The site to be bound on the hypervirulence associated protein TUDOR domain-containing protein of the Enterobacter cloacae complex is largely β-strand, with aromatic side chains lying among charged ones. A binder has to cover those rings without leaving the neighbouring charges buried and unpaired. All structures and binding outcomes here were computed, and nothing was measured.

Target: MEFKKGDVVTWSSQAAGSWKTKTGVITEVWEYKKQTRYTVKVDPKEGSTAKPKFYYPRTSALQKVS

Starting nanobody: DVQLVESGGGLVQAGGSLRVSCAASGRGFIIITMGWFRQAPGKEREFVAAIRWPGGSTYYADSVKGRFTISRDSAKNTVYLQMNSLKPEDTAVYYCAAEVLRESDYDYGFVGFDYWGQGTQVTVSS

A model of the two together, with the target as the first chain:
């Protein structure tokens, strides 16, 4: 599955013994060891003063939201 | 872990040019961003320039835009800062910094400049 900048994606991973699901927007498409990788920006929760976070999930973990 | 080694600093006359470089070495990491910060005596460390490995985008502080050029050699994990039209105000210790992702950390990425070199002195005389 190929994605592009602007795609809204979701993925789940296990951290600290629990599954967490994240949703964000692809901001960069790049290559590492001949595999396409994506930079995903996740905005903080509404009302938070936290800064956006950037993640680099493997392509196989990503699903396009819409 | 990642080790950063700067080189190329020195003394130069105002209006002159100097190139500094920084090589990243180590195993098990993916470079996300490399860049340069500088600190003059009595001042806070300030951002100078950065280049992202994904996509190659470059970023510059307003004070150096148009005079400094950051570039990379991806095969050597090396970043370069070409400094032209140097001013006495550019005098500082220049630190290489890197934002990396460990190859084992594939889906969690709080990222920031976590790795730093020892710094190289750049002195611009009038």
């Amino acid at each position: 599955m190929e994605f592009k900048k602007g795609d809204v994606v979701t993925w789940s991973s296990q951290a600290a013994g629990s599954w967490k699901t994240k949703t964000g927007v692809i901001t960069e498409v790049w290559e590492y060891k001949k595999q396409t990788r994506y930079t995903v920006k996740v905005d903080p929760k509404e009302g938070s003063t936290a800064k956006p976070k950037f993640y680099y999930p493997r392509t196989s973990a990503l699903q396009k939201v819409s | 872990d990642v080790q950063l080694v700067e080189s190329g600093g020195g003394l130069v006359q105002a209006g002159g040019s100097l190139r500094v470089s920084c090589a990243a070495s180590g195993r098990g990491f993916i470079i996300i961003t490399m860049g340069w910060f500088r600190q003059a005596p009595g001042k806070e460390r300030e951002f100078v320039a950065a280049i992202r490995w994904p996509g190659g985008s470059t970023y510059y502080a307003d004070s150096v835009k148009g005079r400094f050029t950051i570039s990379r050699d991806s095969a050597k994990n090396t970043v370069y800062l070409q400094m032209n039209s140097l001013k006495p105000e550019d005098t500082a210790v220049y630190y290489c910094a890197a934002e990396v992702l460990r190859e084992s950390d594939y889906d969690y990425g709080f990222v920031g400049f976590d790795y730093w070199g020892q710094g190289t002195q750049v002195t611009v005389s009038s």

Numbering is sequential along each chain, with no antibody scheme applied, and every swap was in the binder. At the start, binder I30, I32 and P54 gathered around target W30, R52 reached target E28 and Y56, and CDR3 spanned target S13, Y32, K33, Y56 and R58.

## Design 1: D107Y

D107Y came out behind the starting nanobody in the prediction. This CDR3 aspartate had lain against target W11 and S13, hydrogen-bonding to the serine. The variant could not be placed reliably, perhaps because tyrosine could not reproduce that short polar contact.

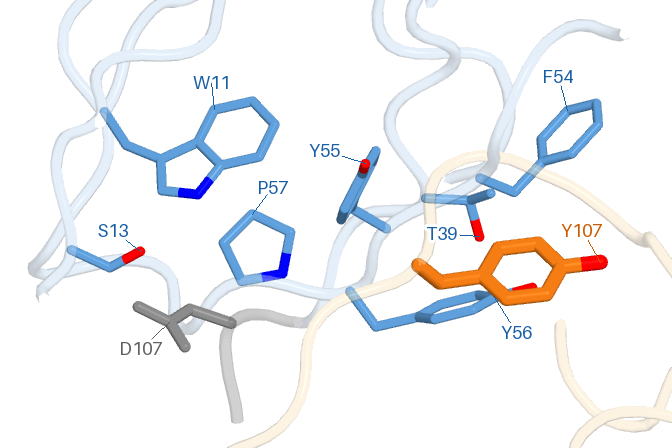
D107Y, overlaid on the earlier pose near target W11 and S13, with the old side chain gray, the new one orange and target residues blue. Dashes in these pictures mark polar contacts in a single prediction; only those that persist from model to model count as bonds in the text.

## Design 2: R52I, Y106V

R52I with Y106V also finished behind in the prediction, with no dependable binding mode. In CDR2, R52 had made a salt bridge to target E28 and a hydrogen bond to Y56, neither possible for isoleucine. In CDR3, Y106 had rested on target R58. Either loss could have mattered.

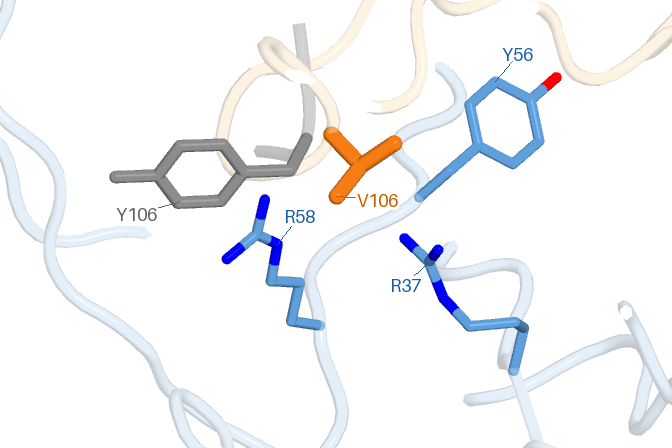
Y106V near target R37, Y56 and R58.

## Design 3: I32M, L101W

Pairing I32M with L101W put this design far ahead in the prediction and made it the current lead. Methionine in CDR1 kept isoleucine's contacts with target W30 and Y56. In CDR3, leucine had reached only target Y56, whereas tryptophan also covered W30, Y32 and R37, a patch suited to a broad ring.

Elsewhere, binder E99 gained a hydrogen bond to target Y56, F110 paired backbones with target F54, and V111 met target K53. The tryptophan seemed the likelier cause, though the swaps were not separated.

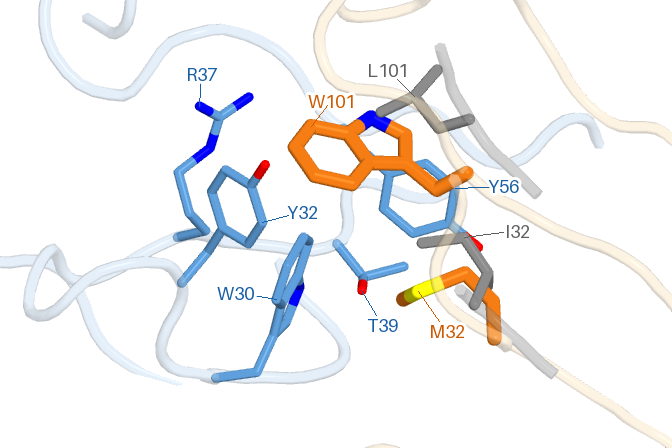
L101W and I32M among target W30, Y32, R37 and Y56.

## Design 4: P54H

P54H drew about level with the current lead in the prediction and was not kept. Histidine occupied proline's CDR2 spot against target E28 and W30, and binder R52 added contact with target F54. The two small rings apparently served equally well.

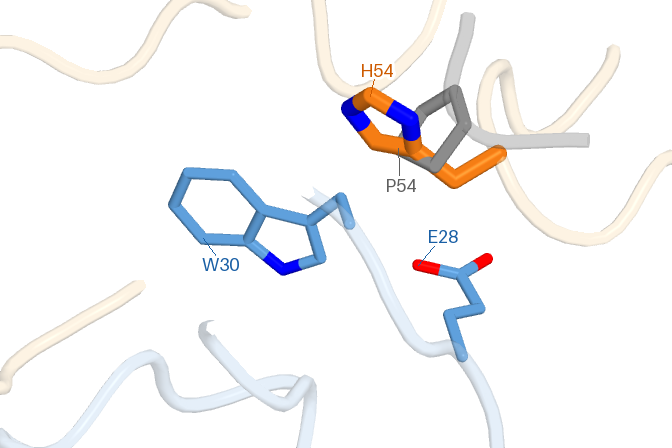
P54H beside target E28 and W30.

## Design 5: Y106D

The prediction for Y106D was essentially a tie, so tyrosine stayed. Aspartate kept the contact with target R58 and added a salt bridge. Charge pairs exposed to water often barely repay their desolvation, which may have been the case here.

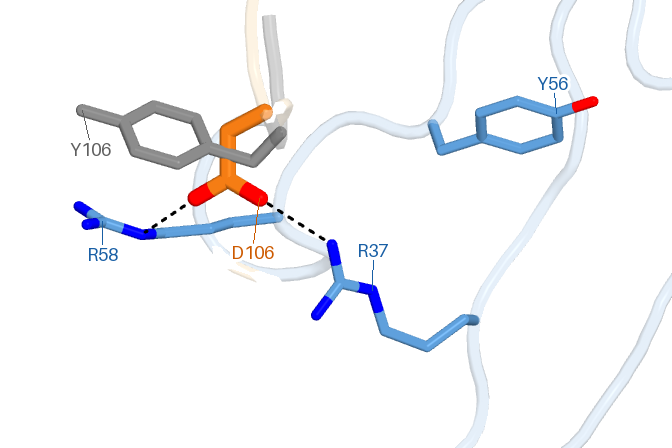
Y106D near target R37, Y56 and R58.

## Design 6: E103S, F110H, V111D

Three CDR3 swaps, E103S, F110H and V111D, came out ahead in the prediction and were all carried forward. Serine still touched target Y32 but gave up glutamate's salt bridge to K33. Histidine preserved the backbone hydrogen bond with target F54 and the packing against Y56. Aspartate lay along target K51 and K53, as valine had. An acid beside lysines plausibly helped, but no salt bridge appeared there and no single swap could be credited.

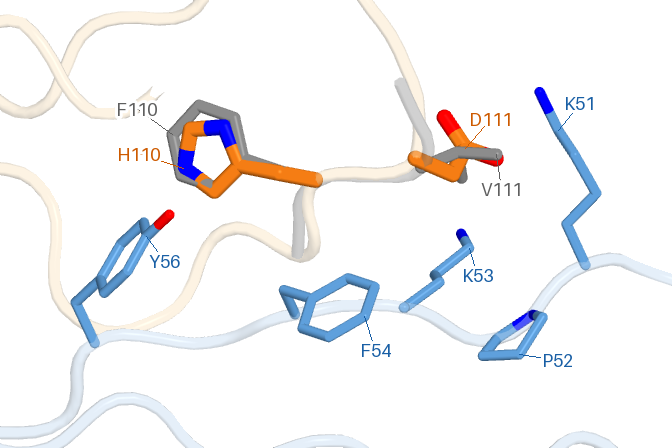
F110H and V111D alongside target K51, K53, F54 and Y56.

## Design 7: P54S, W101L, Y106D

Together, P54S, W101L and Y106D fell far behind the current lead in the prediction. No reliable pose emerged. Since Y106D had been neutral alone, suspicion fell on the lost rings: binder P54 against target E28 and W30, and W101 across target W30, Y32, R37 and Y56.

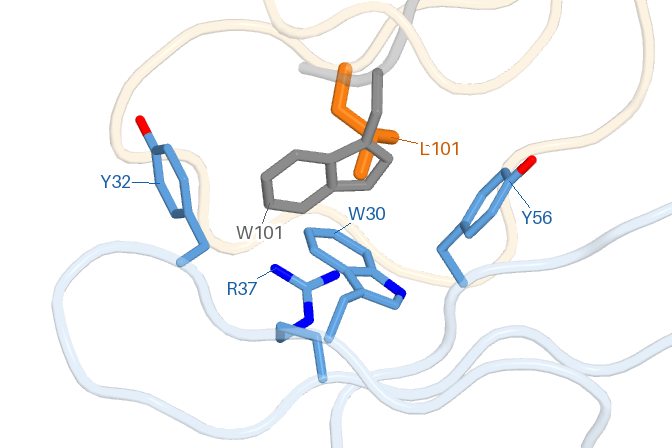
W101L near target W30, Y32, R37 and Y56.

## Design 8: R52G, D111N

With R52G and D111N, the design came out far behind in the prediction, and its placement was uncertain. Glycine removed the side chain linking target E28 and Y56, while asparagine neutralised the charge beside target K51 and K53. The arginine loss was chemically more drastic, but both may have contributed.

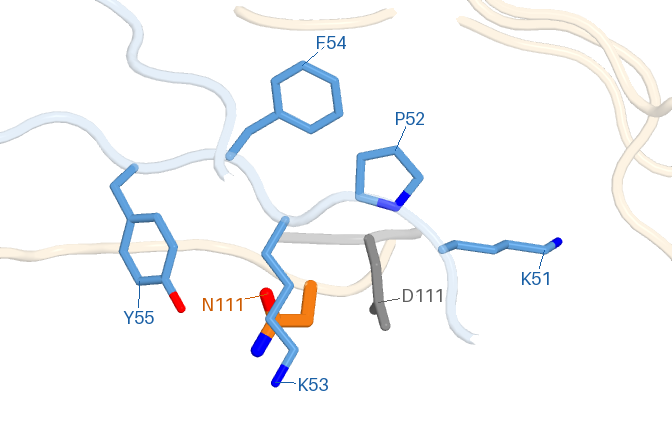
D111N by target K51, P52 and K53.

## Design 9: D105F, D111F

D105F plus D111F trailed the current lead in the prediction. Binder D105 had only grazed target Y56, and its replacement found no lasting contact. F111 left target K51 and K53 and just brushed P52, suggesting a poor fit for a bulky ring. A new hydrogen bond from binder S103 to target Y32 did not make up the difference.

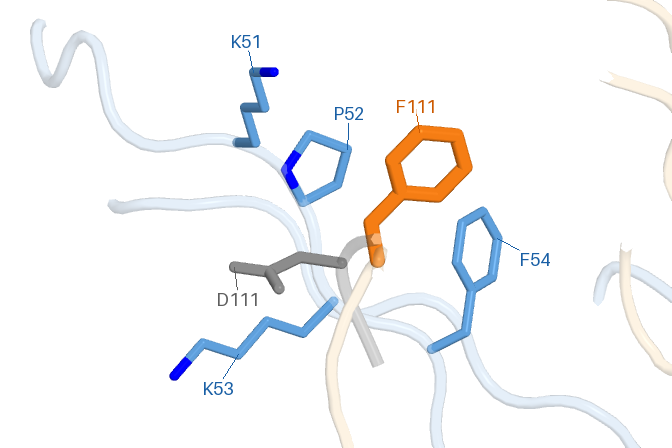
D111F near target K51, P52 and K53.

## Design 10: D107G, D111L

The prediction put D107G with D111L behind. Glycine lost the hydrogen bond to target S13 and a salt bridge that D107 made to K22 in the current lead, retaining only a faint touch on Y56. Leucine merely skimmed target K51, P52 and K53. Both positions had loosened, so the blame could not be divided.

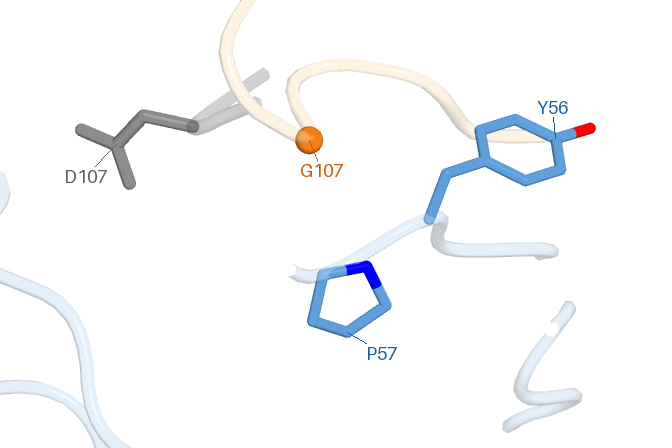
D107G near target Y56 and P57, with the old binder overlaid on the new pose.

## Design 11: I30D, W101L, D107F

I30D, W101L and D107F ended far behind in the prediction, without a trustworthy pose. The CDR1 swap put a charge where isoleucine had leaned on target Y32. Leucine shrank the side chain spanning the target's aromatic patch, and phenylalanine could not bond to target S13 or K22. Any of these might have been costly.

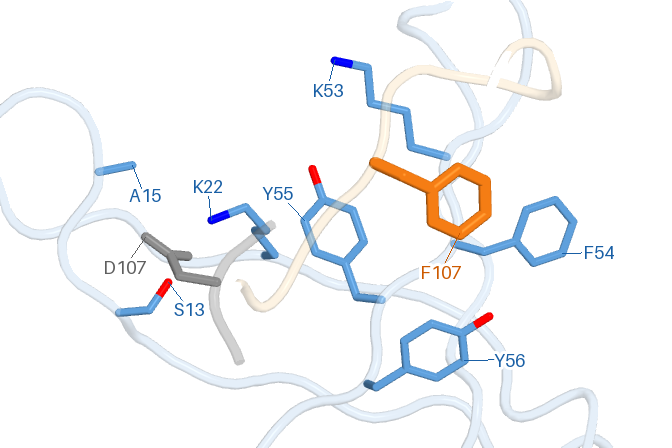
D107F, overlaid on the earlier pose near target S13, A15 and K22.

## Design 12: P54Y

On its own, P54Y came out ahead in the prediction and became the current lead. Tyrosine met the same target residues as proline, E28 and W30, probably covering more of them with its larger ring. Binder R52 now also packed against target E28 and F54, while D107 lost its salt bridge to target K22.

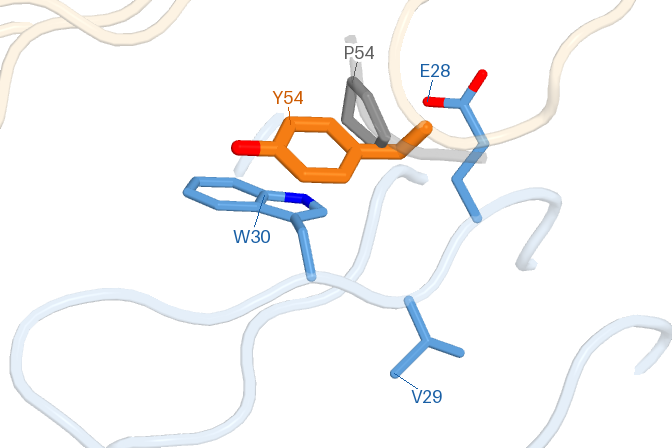
P54Y against target E28, V29 and W30.

## Design 13: R52S, Y106F

R52S combined with Y106F landed far behind in the prediction. Serine still hydrogen-bonded to target E28, but the salt bridge, the bond to Y56 and the packing on F54 were gone. F106 gained contact with target R58, where Y106 no longer had a steady partner. That pointed to the missing arginine as the main cost.

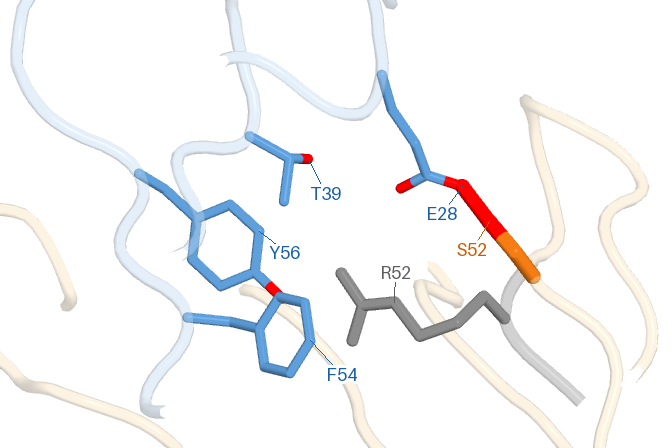
R52S near target E28, F54 and Y56.

## Design 14: Y54H, R102S

Y54H and R102S left the design behind in the prediction. Histidine still touched target E28 and W30, and binder Y106 picked up target R37. CDR3 position 102 had no stable target contact before or after. The smaller ring was the likelier cause, consistent with histidine having only matched proline earlier.

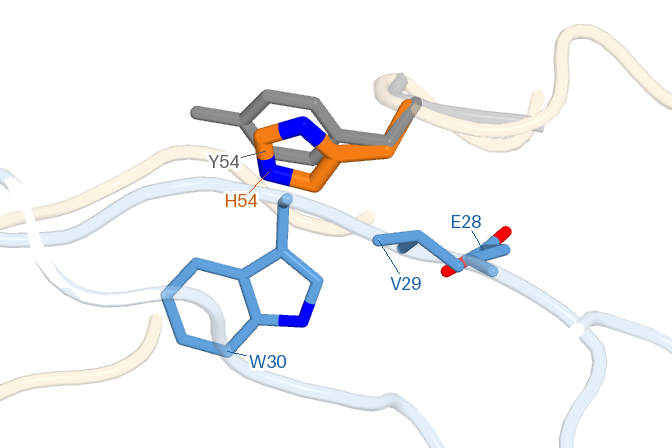
Y54H beside target E28, V29 and W30.

## Design 15: Y54S

The single swap Y54S came out far behind in the prediction. Serine stayed against target E28 and hydrogen-bonded to the V29 backbone, but no longer reached W30. Binder I30 also lost target W30, and R52 lost its packing on target E28 and F54, although D107 regained K22. The ring had apparently supported its neighbours as well as covering W30.

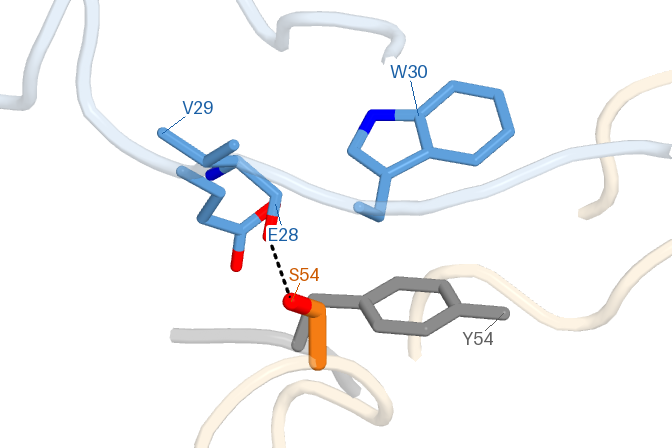
Y54S beside target E28, V29 and W30.

## Design 16: R52L, D107S

R52L with D107S was far behind in the prediction and yielded no convincing pose. Leucine offered bulk but could not bond to target E28 or Y56, and serine was shorter than the aspartate that had held target S13. The result fitted the earlier arginine losses, each likewise accompanied by another swap.

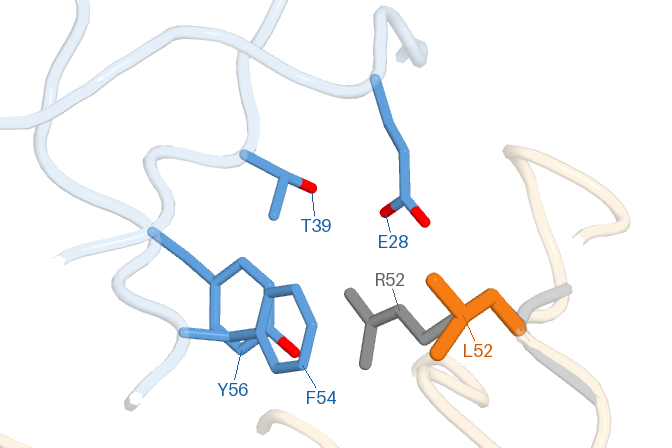
R52L, overlaid on the earlier pose near target E28, F54 and Y56.

## Design 17: Y108S

Y108S made no real difference in the prediction and was not adopted. Both side chains at this CDR3 position only skirted target F54 and Y55, so the ring probably contributed little. Binder D107 added contact with target W11.

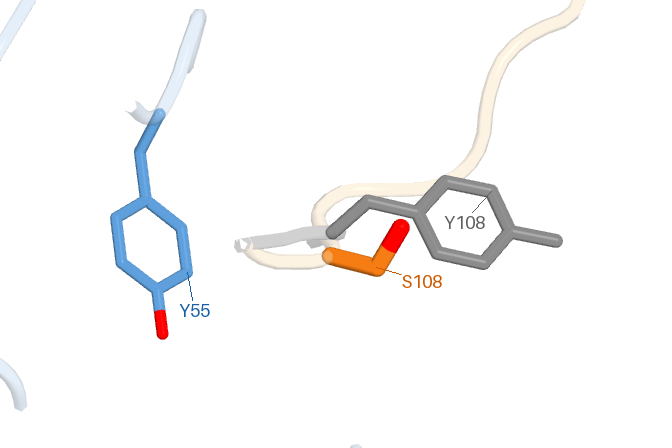
Y108S near target Y55.

## What this target wants

The best overall was design 12, carrying I32M, P54Y, L101W, E103S, F110H and V111D. It came out far ahead of the start in the prediction, with a confidently modelled interface.

Final nanobody: DVQLVESGGGLVQAGGSLRVSCAASGRGFIIMTMGWFRQAPGKEREFVAAIRWYGGSTYYADSVKGRFTISRDSAKNTVYLQMNSLKPEDTAVYYCAAEVWRSSDYDYGHDGFDYWGQGTQVTVSS

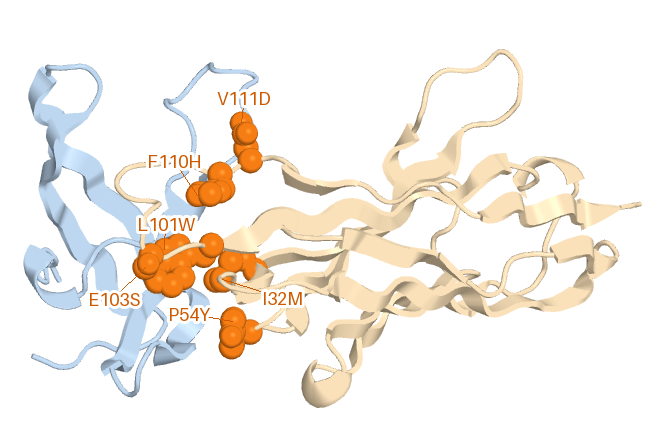
The final complex, with the target pale blue, the binder pale orange and side chains differing from the start as orange spheres.

The predictions favored covering target W30, Y32 and Y56 with large rings at binder positions 54 and 101, backed by hydrophobic I30 and M32. Tyrosine at 54 had the clearest support, from single swaps. They also favored a long, positive side chain at 52, with arginine bridging target E28 and Y56.

Around that core, the preferred binder had E99 bonding to target Y56, D107 bonding to target S13, the backbone of 110 paired with target F54, and D111 beside target K51 and K53, its backbone bonded to K51. Binder positions 106 and 108 looked tolerant.

The predictions argued against shrinking the rings at 54 or 101, replacing R52 or D107, and putting large hydrophobic residues at 111, although much of that evidence came from combined swaps. They gave no sign that an extra salt bridge or hydrogen bond could make up for lost packing on the target's aromatic core.